# Designing a nanobody against TCHQD

The target is the glutathione S-transferase TCHQD from Arabidopsis thaliana.

Target sequence: MQLYHHPYSIDSQRVRLALEEKGIDYTSYHVNPITGKHMDPSFFRMNPNAKLPVFRNGSHIILDTIEIIEYLERIAEVSSGIEDATFNREVVEWMRKIREWESKLFTLAHIPDNRRLYVSKFLRMVVIARMAESPDLASAYHRKLREAYDTEDKLKDPGALRRSKDHLLRLLDEVETKLEGTTYLAGNEFSMADVMLIPVLARLSLLDLEEEYISSRKNLAEYWALVRRRPSYKKVIGRYFNGWRKYATLVKTWMFVRVRSLLRKY

Starting nanobody, numbered sequentially along the chain: QVQLQESGGGLVQPGGSLRLSCAASGFTFSSYAMSWVRQAPGEGREWVSSISGSGSYTYYADSVKGRFTIARDNVKNTLYLLMDSLKSDDTAVYYCARDYRYSGSYDEYFDYWGQGTQVTVSS

The predicted pose of the binder on its target:
Amino acid sequence: MQLYHHPYSIDSQRVRLALEEKGIDYTSYHVNPITGKHMDPSFFRMNPNAKLPVFRNGSHIILDTIEIIEYLERIAEVSSGIEDATFNREVVEWMRKIREWESKLFTLAHIPDNRRLYVSKFLRMVVIARMAESPDLASAYHRKLREAYDTEDKLKDPGALRRSKDHLLRLLDEVETKLEGTTYLAGNEFSMADVMLIPVLARLSLLDLEEEYISSRKNLAEYWALVRRRPSYKKVIGRYFNGWRKYATLVKTWMFVRVRSLLRKY
Amino acid sequence: QVQLQESGGGLVQPGGSLRLSCAASGFTFSSYAMSWVRQAPGEGREWVSSISGSGSYTYYADSVKGRFTIARDNVKNTLYLLMDSLKSDDTAVYYCARDYRYSGSYDEYFDYWGQGTQVTVSS
């Protein structure tokens, strides 16, 4: 089993947490989307939305996070002969509810405009170069270019940013209420609902927003402290939130983008 | 509120073709698997086909494999069933349903259903 992902991608973290909690061995391939590697023609043919993660098991290529988790549940049932009772209707409802929150717009709104615009310009130039290099894929690359401009327009719309924040607040309030009666989100046992939620909380921590969104909610704060002690969290997220790894990743990415821009080699 | 509305049914001769459509509203369509289920007169419901939320995976009942094609358009929020080489045995009311767990099984995991569209295959 192979996973193409980035350690700081929310959906990549969700799939990796699921793999680790199920004890499934996989080969990890890092793909940094800020460098434009996910737009390389060979990767783009396999993944025309140019999104991470990409899960592969033999001839099976699965691009959607929830579909990957559902696939992993079916594999676990077949190999053990036992249906996982913790993968029930409530879990699936939570998974879909948590997925509906748009993390990209929220994240970009908390990054300084000058850095965001610099990377955005670089990625647009990468897309334009790939369109010239691969005419058979030009329509799909053009769609990605339009998506980049649409995202920039949404960032100028205060209403869109407010709706994303309000959605998150409602989601966390529902989680706070649920955790009053249970240890984990969908009951007293860890489930795929927690796998979907934990990377949201980790993103808030990465953006230095714990006080505002997590610590202000007693049950959520206790939950957050609890789930960070899990071996899966430490391996998938915790080791990459170490200051030196985070710093090293930022420096490498920034140097790559800057050198490629200066050399005009996209 | 979730709404599912089927269309495209009708009368067709054996060996003919039809395309069924199901317009979805009231939920994030691309986040949910969708299924087609049919019910012939005097019979129980029979699962026909399912498609994943992204459209990457499709499943078919053995009775329709190679003749029917399930598809979805997540921009138009529409589910399709392309039916070729129709037989008299395909005469039924066809329902679209939201497959909550993407189980490929019948109604235990189908939480919302359309009104149905009649398909009649007769010479």
């Amino acid at each position: 089993m192979q996973l193409y992902h980035h350690p700081y991608s929310i959906d990549s973290q969700r799939v990796r947490l699921a793999l680790e909690e199920k004890g499934i061995d996989y080969t990890s391939y890092h793909v940094n989307p800020i460098t434009g590697k996910h737009m390389d023609p060979s990767f783009f043919r396999m993944n025309p939305n140019a999104k991470l993660p990409v899960f592969r098991n033999g001839s099976h290529i699965i691009l959607d996070t929830i579909e990957i988790i559902e696939y992993l549940e079916r594999i676990a049932e077949v190999s053990s002969g036992i249906e996982d009772a913790t993968f029930n209707r409530e879990v699936v409802e939570w998974m879909r509810k948590i997925r509906e929150w748009e993390s990209k717009l929220f994240t970009l709104a908390h990054i300084p405009d000058n850095r965001r615009l610099y990377v955005s310009k670089f990625l647009r130039m990468v897309v334009i170069a790939r369109m010239a290099e691969s005419p058979d894929l030009a329509s799909a690359y053009h769609r990605k270019l339009r998506e980049a401009y649409d995202t920039e327009d949404k960032l100028k719309d205060p209403g869109a940013l407010r709706r994303s924040k309000d959605h998150l607040l409602r989601l966390l309030d529902e989680v706070e209420t649920k955790l009053e009666g249970t240890t984990y989100l969908a009951g007293n046992e860890f489930s795929m609902a927690d796998v979907m939620l934990i990377p949201v909380l980790a993103r808030l921590s990465l953006l230095d927003l714990e006080e505002e969104y997590i610590s202000s909610r007693k049950n959520l704060a206790e939950y957050w402290a609890l789930v960070r002690r899990r071996p899966s969290y430490k391996k998938v997220i915790g080791r990459y939130f170490n200051g030196w790894r985070k710093y090293a990743t930022l420096v490498k990415t920034w140097m790559f983008v800057r050198v490629r821009s200066l050399l005009r080699k996209y | 509120q979730v709404q599912l509305q089927e269309s495209g049914g009708g009368l067709v001769q054996p060996g003919g073709s039809l395309r069924l459509s199901c317009a979805a509203s009231g939920f994030t369509f691309s986040s949910y698997a969708m299924s087609w289920v049919r019910q012939a007169p005097g019979e129980g419901r029979e699962w026909v086909s399912s498609i994943s939320g992204s459209g990457s995976y499709t499943y078919y009942a053995d009775s329709v494999k190679g003749r029917f094609t399930i598809a979805r358009d997540n921009v138009k929020n529409t589910l399709y069933l392309l039916m070729d080489s129709l037989k008299s045995d395909d005469t039924a009311v066809y329902y679209c349903a939201r497959d909550y767990r993407y189980s490929g099984s019948y109604d235990e995991y189908f939480d919302y259903w359309g009104q149905g569209t009649q398909v009649t295959v007769s010479s």

All structures and shifts in binding described here are computed predictions, and none has been confirmed by measurement.

## The CDR loops

The first candidate changes the binder's serine 56 to glycine and tyrosine 57 to serine in CDR2, and aspartate 99 to glutamate in CDR3. The set is predicted to be neutral. It trims CDR2 and lengthens an acidic side chain, but neither this design nor the start has a reliable placement on the target. The start remains the running best.

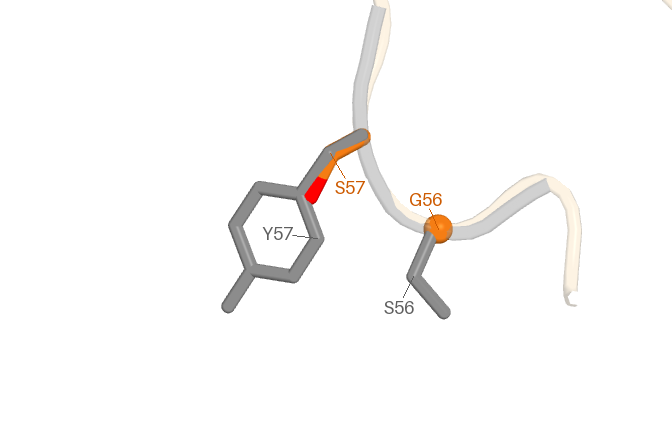
Binder tyrosine 57 to serine and serine 56 to glycine, with the old binder overlaid on the new pose, old side chains gray and new ones orange; target residues, otherwise blue, are too distant to draw. Each close-up shows one of several predicted models, with close polar atoms joined by dashes; some don't hold up in repeat predictions, and the text doesn't count them.

The next candidate again changes serine 56 to glycine and tyrosine 57 to serine, now with glycine 104 to proline in CDR3. This is also predicted to be neutral, though it becomes the running best. Proline restricts a backbone that glycine leaves flexible, but the pose stays uncertain and no contacts favor either design.

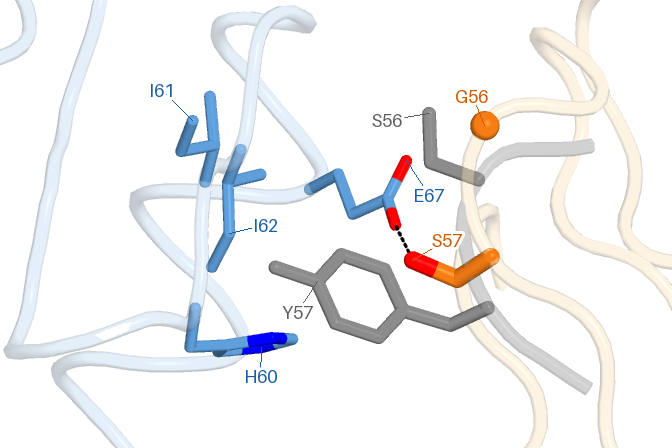
Binder tyrosine 57 to serine and serine 56 to glycine, with target His60, Ile61, Ile62 and Glu67.

Within CDR3, changing proline 104 to glycine, aspartate 107 to lysine and glutamate 108 to proline is expected to leave affinity just as poor. The more positive loop finds no settled position, and the changes are dropped.

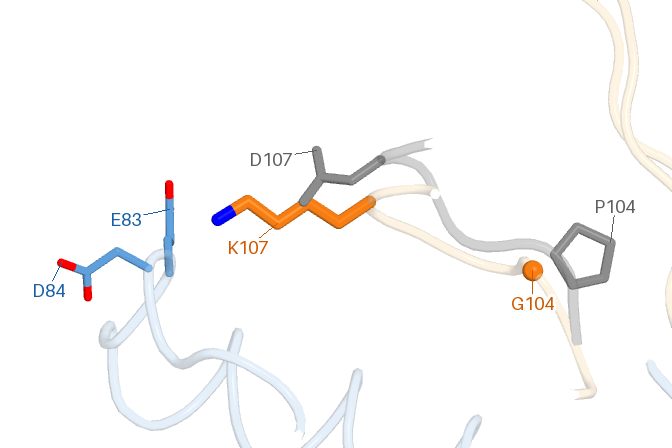
Binder aspartate 107 to lysine and proline 104 to glycine, with target Glu83 and Asp84.

Tyrosine 102 to tryptophan, paired with proline 104 to glycine, is predicted to be neutral. Even with a larger ring in CDR3 the pose is unresolved, so the running best stands.

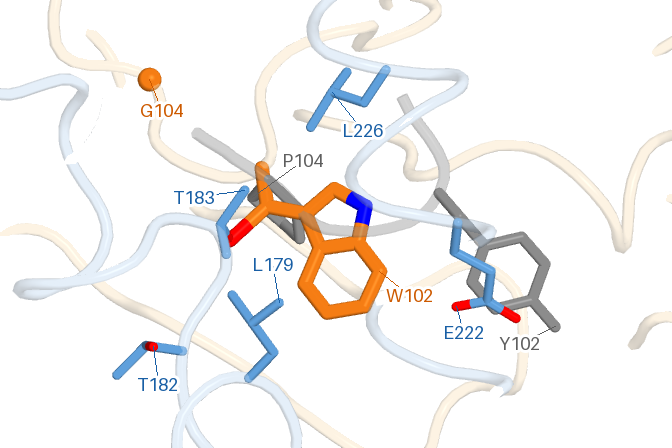
Binder tyrosine 102 to tryptophan and proline 104 to glycine, with the old binder overlaid on the new pose near target Leu179, Glu222 and Leu226.

Another candidate combines serine 54 to tyrosine in CDR2 with proline 104 to glycine. No shift in affinity is expected, and neither change is kept. The added aromatic surface yields no dependable contacts.

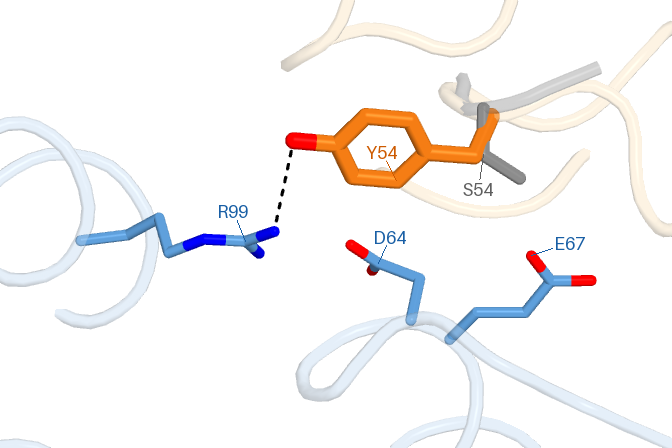
Binder serine 54 to tyrosine, with target Asp64, Glu67 and Arg99.

Serine 31 to arginine in CDR1, again with proline 104 to glycine, is likewise predicted to be neutral and is set aside. A long, positive side chain here leaves the binder's placement in doubt.

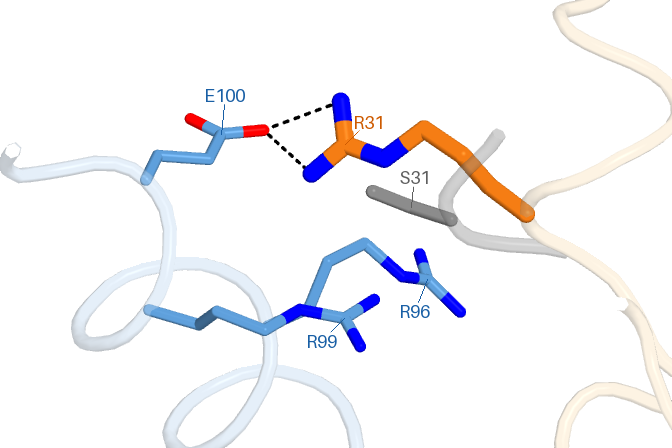
Binder serine 31 to arginine, with target Arg96, Arg99 and Glu100.

## The middle of CDR3

Proline 104 to glycine comes next with serine 105 to tyrosine and glutamate 108 to serine. Together they are expected to enhance affinity, and all are carried forward. A credible pose emerges, with binder Tyr105 lying against target Arg74, whose flat guanidinium group suits an aromatic ring. Binder Gly104 and Ser108 make no lasting target contact. Restoring glycine has not helped in earlier combinations, which points to the new ring, the lost negative charge or both.

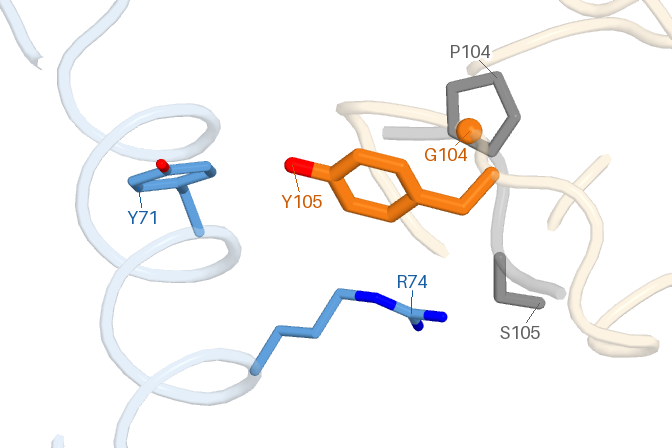
Binder serine 105 to tyrosine and proline 104 to glycine, with target Tyr71 and Arg74.

Changing tyrosine 105 to serine, serine 108 to glutamate and tyrosine 109 to tryptophan is predicted to be strongly deleterious, and the candidate is discarded. The ring against target Arg74 is gone and the pose becomes unreliable. Binder Tyr109 only grazes target Ala85 in the running best, so the reversals at 105 and 108 are the likelier cause.

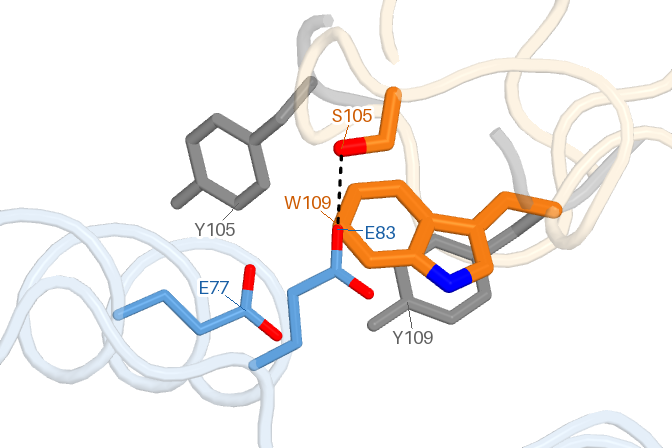
Binder tyrosine 109 to tryptophan and tyrosine 105 to serine, with the old binder overlaid on the new pose near target Glu77 and Glu83.

Tyrosine 100 to phenylalanine, with tyrosine 105 to serine and serine 108 to glutamate, is expected to reduce affinity sharply. In the running best, which is retained, binder Tyr100 rests on target Arg89 and Val92 and has a backbone hydrogen bond to Arg96. Phenylalanine could in principle do the same, yet the pose is lost. Suspicion again falls on the shared reversals.

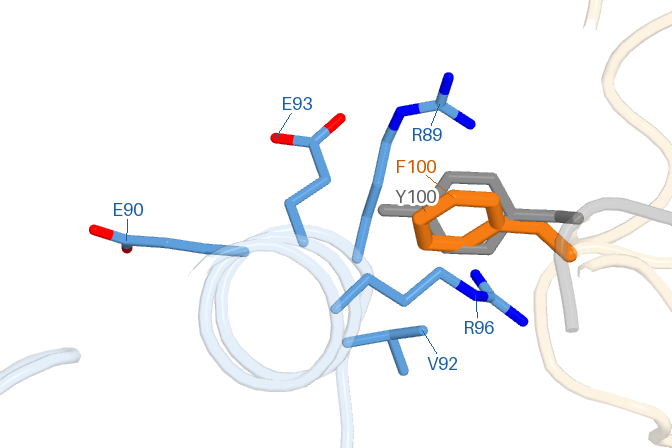
Binder tyrosine 100 to phenylalanine, with target Arg89, Val92 and Arg96.

## CDR2 and the far end of CDR3

The next candidate changes glycine 53 to serine in CDR2 and tyrosine 109 to glutamate in CDR3. It is predicted to be strongly beneficial and becomes the running best. Where binder Gly53 has no stable contact, Ser53 hydrogen-bonds to target Glu67 through both backbone and side chain. Binder Glu109 replaces a glancing touch on target Ala85 with a salt bridge to Arg89. Both changes give a charged target residue a fitting partner, so neither can take sole credit.

The surroundings adjust as well. Binder Ser54 gains a backbone hydrogen bond to target Glu67 as binder Ser57 loses its bond there. Binder Tyr102 trades a hydrogen bond to target Asp64 for packing against Val92 and Arg96. Binder Arg98 no longer sits close to target Arg89, which may ease repulsion.

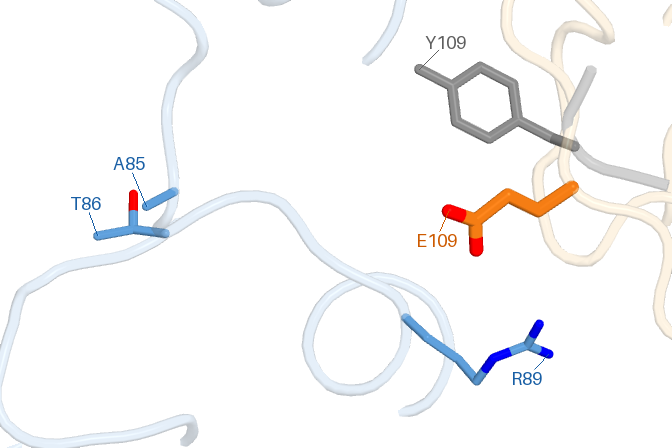
Binder tyrosine 109 to glutamate, with target Ala85, Thr86 and Arg89.

Returning tyrosine 105 to serine, serine 108 to glutamate and glutamate 109 to tyrosine is expected to reduce affinity greatly, and the running best stays. The packing on target Arg74 and the salt bridge to Arg89 disappear, along with any trustworthy pose. Binder Ser53 is still present, so it appears unable to hold the interface without these CDR3 residues.

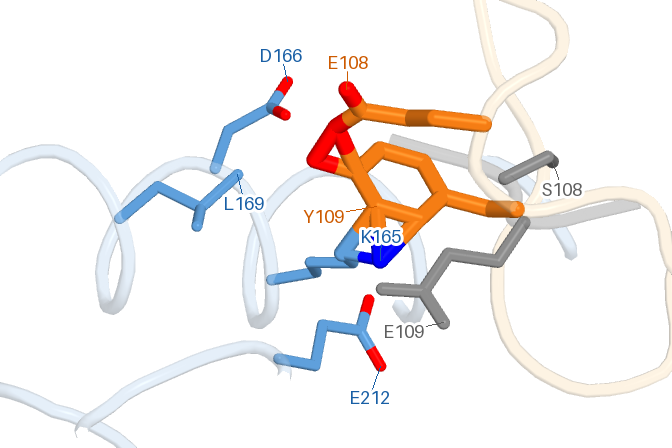
Binder glutamate 109 to tyrosine and serine 108 to glutamate, with the old binder overlaid on the new pose near target Lys165, Asp166, Leu169 and Glu212.

## The CDR3 aromatics and their surroundings

Tyrosine 100 to tryptophan, tyrosine 106 to tryptophan and tyrosine 112 to serine are together predicted to be neutral and are not kept. Binder Trp100 preserves the tyrosine's contacts and also reaches target Asn88. Binder Trp106 gives up a hydrogen bond to target Arg74, instead lying against Glu73 and Phe87 and bonding to Glu77. Position 112 has no steady contact either way.

Elsewhere, binder Tyr105 gains hydrogen bonds to target His60 and Arg74. However, binder Asp107 loses its salt bridge to target Arg74, binder Arg101 leaves target Glu70, and binder Arg98 nears the like charge of target Arg89. The gains and losses plausibly cancel.

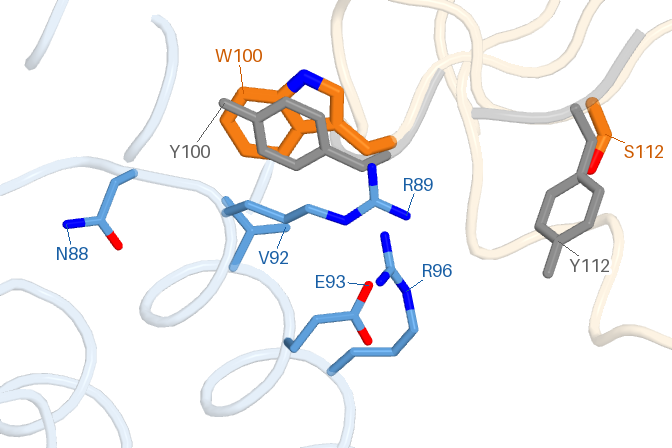
Binder tyrosine 100 to tryptophan and tyrosine 112 to serine, with target Asn88, Arg89, Val92 and Arg96.

With tyrosine 100 to tryptophan and glycine 104 to asparagine, affinity is expected to stay about level, and the running best holds. Binder Trp100 again reaches target Asn88, while binder Asn104, like the glycine, finds no regular partner. Binder Ser52 loses its packing on target Glu67, and binder Arg101 and Ser103 lose contacts with target Glu70, perhaps offsetting the larger ring.

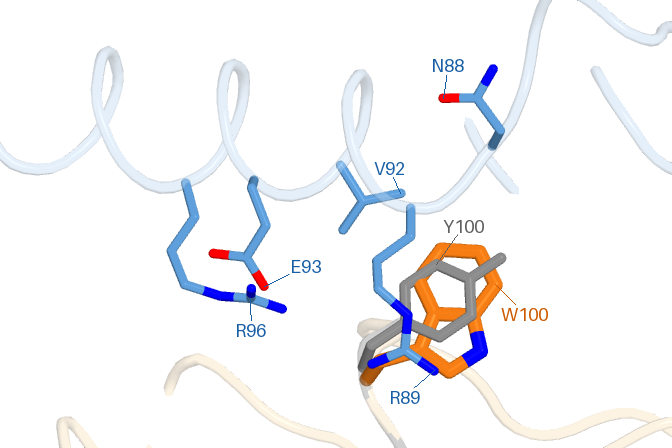
Binder tyrosine 100 to tryptophan, with target Asn88, Arg89, Val92, Glu93 and Arg96.

On its own, tyrosine 100 to tryptophan is predicted to be slightly beneficial, and it is carried forward. The residue keeps its packing on target Arg89 and Val92 and its backbone hydrogen bond to Arg96, and adds Asn88 without losses elsewhere. The broader indole probably covers this patch a little more fully.

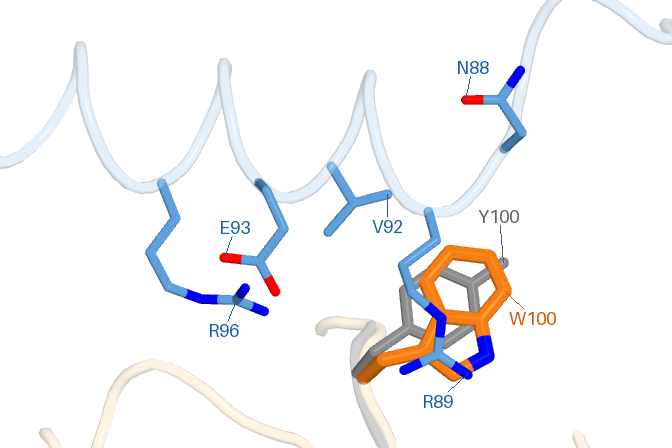
Binder tyrosine 100 to tryptophan, beside target Asn88, Arg89, Val92 and Arg96.

Arginine 101 to lysine is predicted to be neutral, so arginine stays. Both binder side chains are long and positive and both lie against target Glu70, suggesting that the guanidinium group is not essential here.

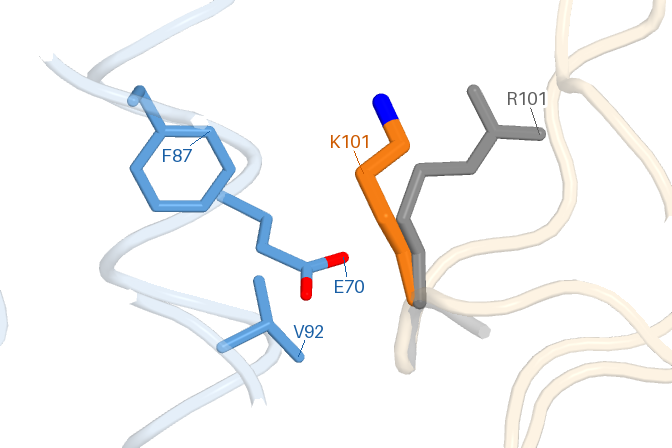
Binder arginine 101 to lysine, with target Glu70, Phe87 and Val92.

Changing only tyrosine 106 to tryptophan leaves expected affinity much the same, and the change is dropped. Binder Tyr106 has no persistent contact in the current running best, whereas Trp106 rests on target Glu70. Binder Tyr102 gains a hydrogen bond to target Arg96, and binder Asp111 packs against target Arg89. Binder Arg98 also approaches that arginine, and their repulsion may cancel the gains.

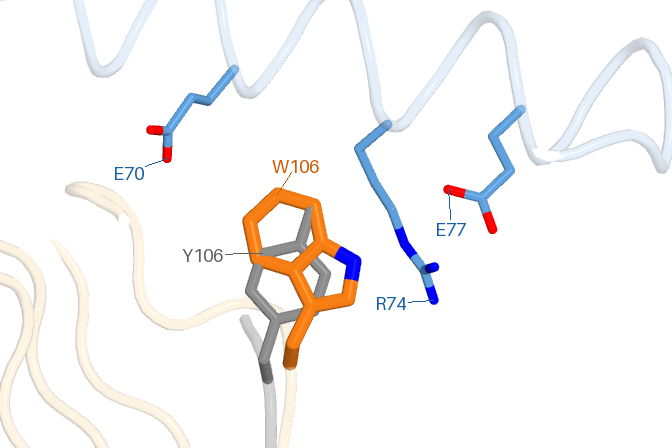
Binder tyrosine 106 to tryptophan, with target Glu70, Arg74 and Glu77.

Serine 35 to asparagine in CDR1, with tyrosine 106 to tryptophan, is predicted to be neutral and is not adopted. Neither residue at 35 engages the target consistently. Binder Trp106 now lies on target Arg74 while binder Tyr105 loses that contact, so one ring seems merely to replace another. A new hydrogen bond from binder Tyr32 to target Arg96 brings no evident advantage.

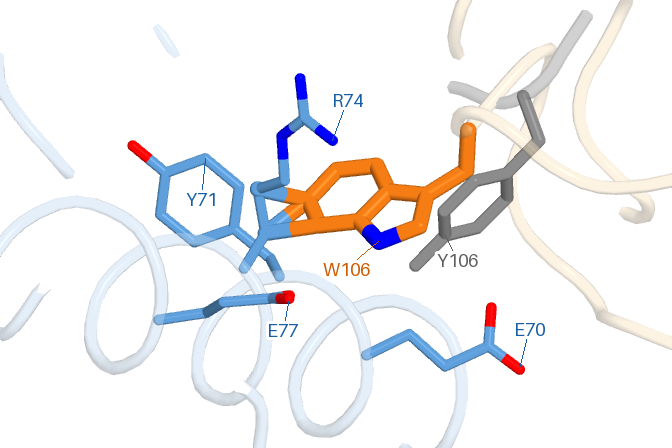
Binder tyrosine 106 to tryptophan, with target Glu70, Tyr71, Arg74 and Glu77.

## The whole interface

The best design overall is the candidate that adds tyrosine 100 to tryptophan alone. It differs from the start at Ser53, Gly56, Ser57, Trp100, Tyr105, Ser108 and Glu109. Together these changes are expected to enhance affinity greatly, though confidence in the modelled interface is only moderate.

Final sequence: QVQLQESGGGLVQPGGSLRLSCAASGFTFSSYAMSWVRQAPGEGREWVSSISSSGGSTYYADSVKGRFTIARDNVKNTLYLLMDSLKSDDTAVYYCARDWRYSGYYDSEFDYWGQGTQVTVSS

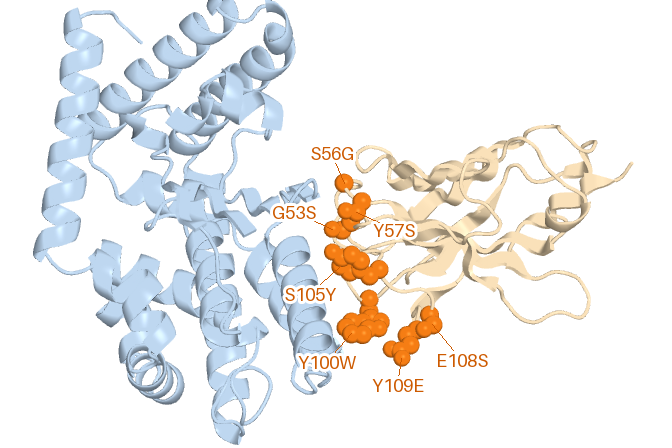
The final complex, with the target pale blue, the binder pale orange and side chains that differ from the start as orange spheres.

The predictions favor a binder that spans two largely helical stretches of the target, one bearing Glu67, Glu70 and Arg74 and the other Arg89, Val92 and Arg96. The glutamates suit small hydrogen-bonding residues: binder Ser52, Ser53 and Ser54 meet Glu67, while binder Ser103 meets Glu70 beside an arginine or lysine at 101.

The target's arginines and hydrophobic residues suit aromatic rings. Binder Trp100, slightly preferred to tyrosine, covers target Asn88, Arg89 and Val92. Binder Tyr102 covers target Ile66, Val92 and Arg96, with binder Ser31 and Tyr32 also against Arg96, and binder Tyr105 lies on target Arg74. An acidic partner for target Arg89 also appears favored. Binder Glu109 forms that salt bridge when introduced, although Asp111 supplies it in the final model.

Above all, the predictions argue against pairing serine at binder position 105 with glutamate at 108, since no design with both settles into a reliable pose. Bringing binder Arg98 near target Arg89 may also be worth avoiding, and tryptophan at 106 offers no predicted gain in any combination tried.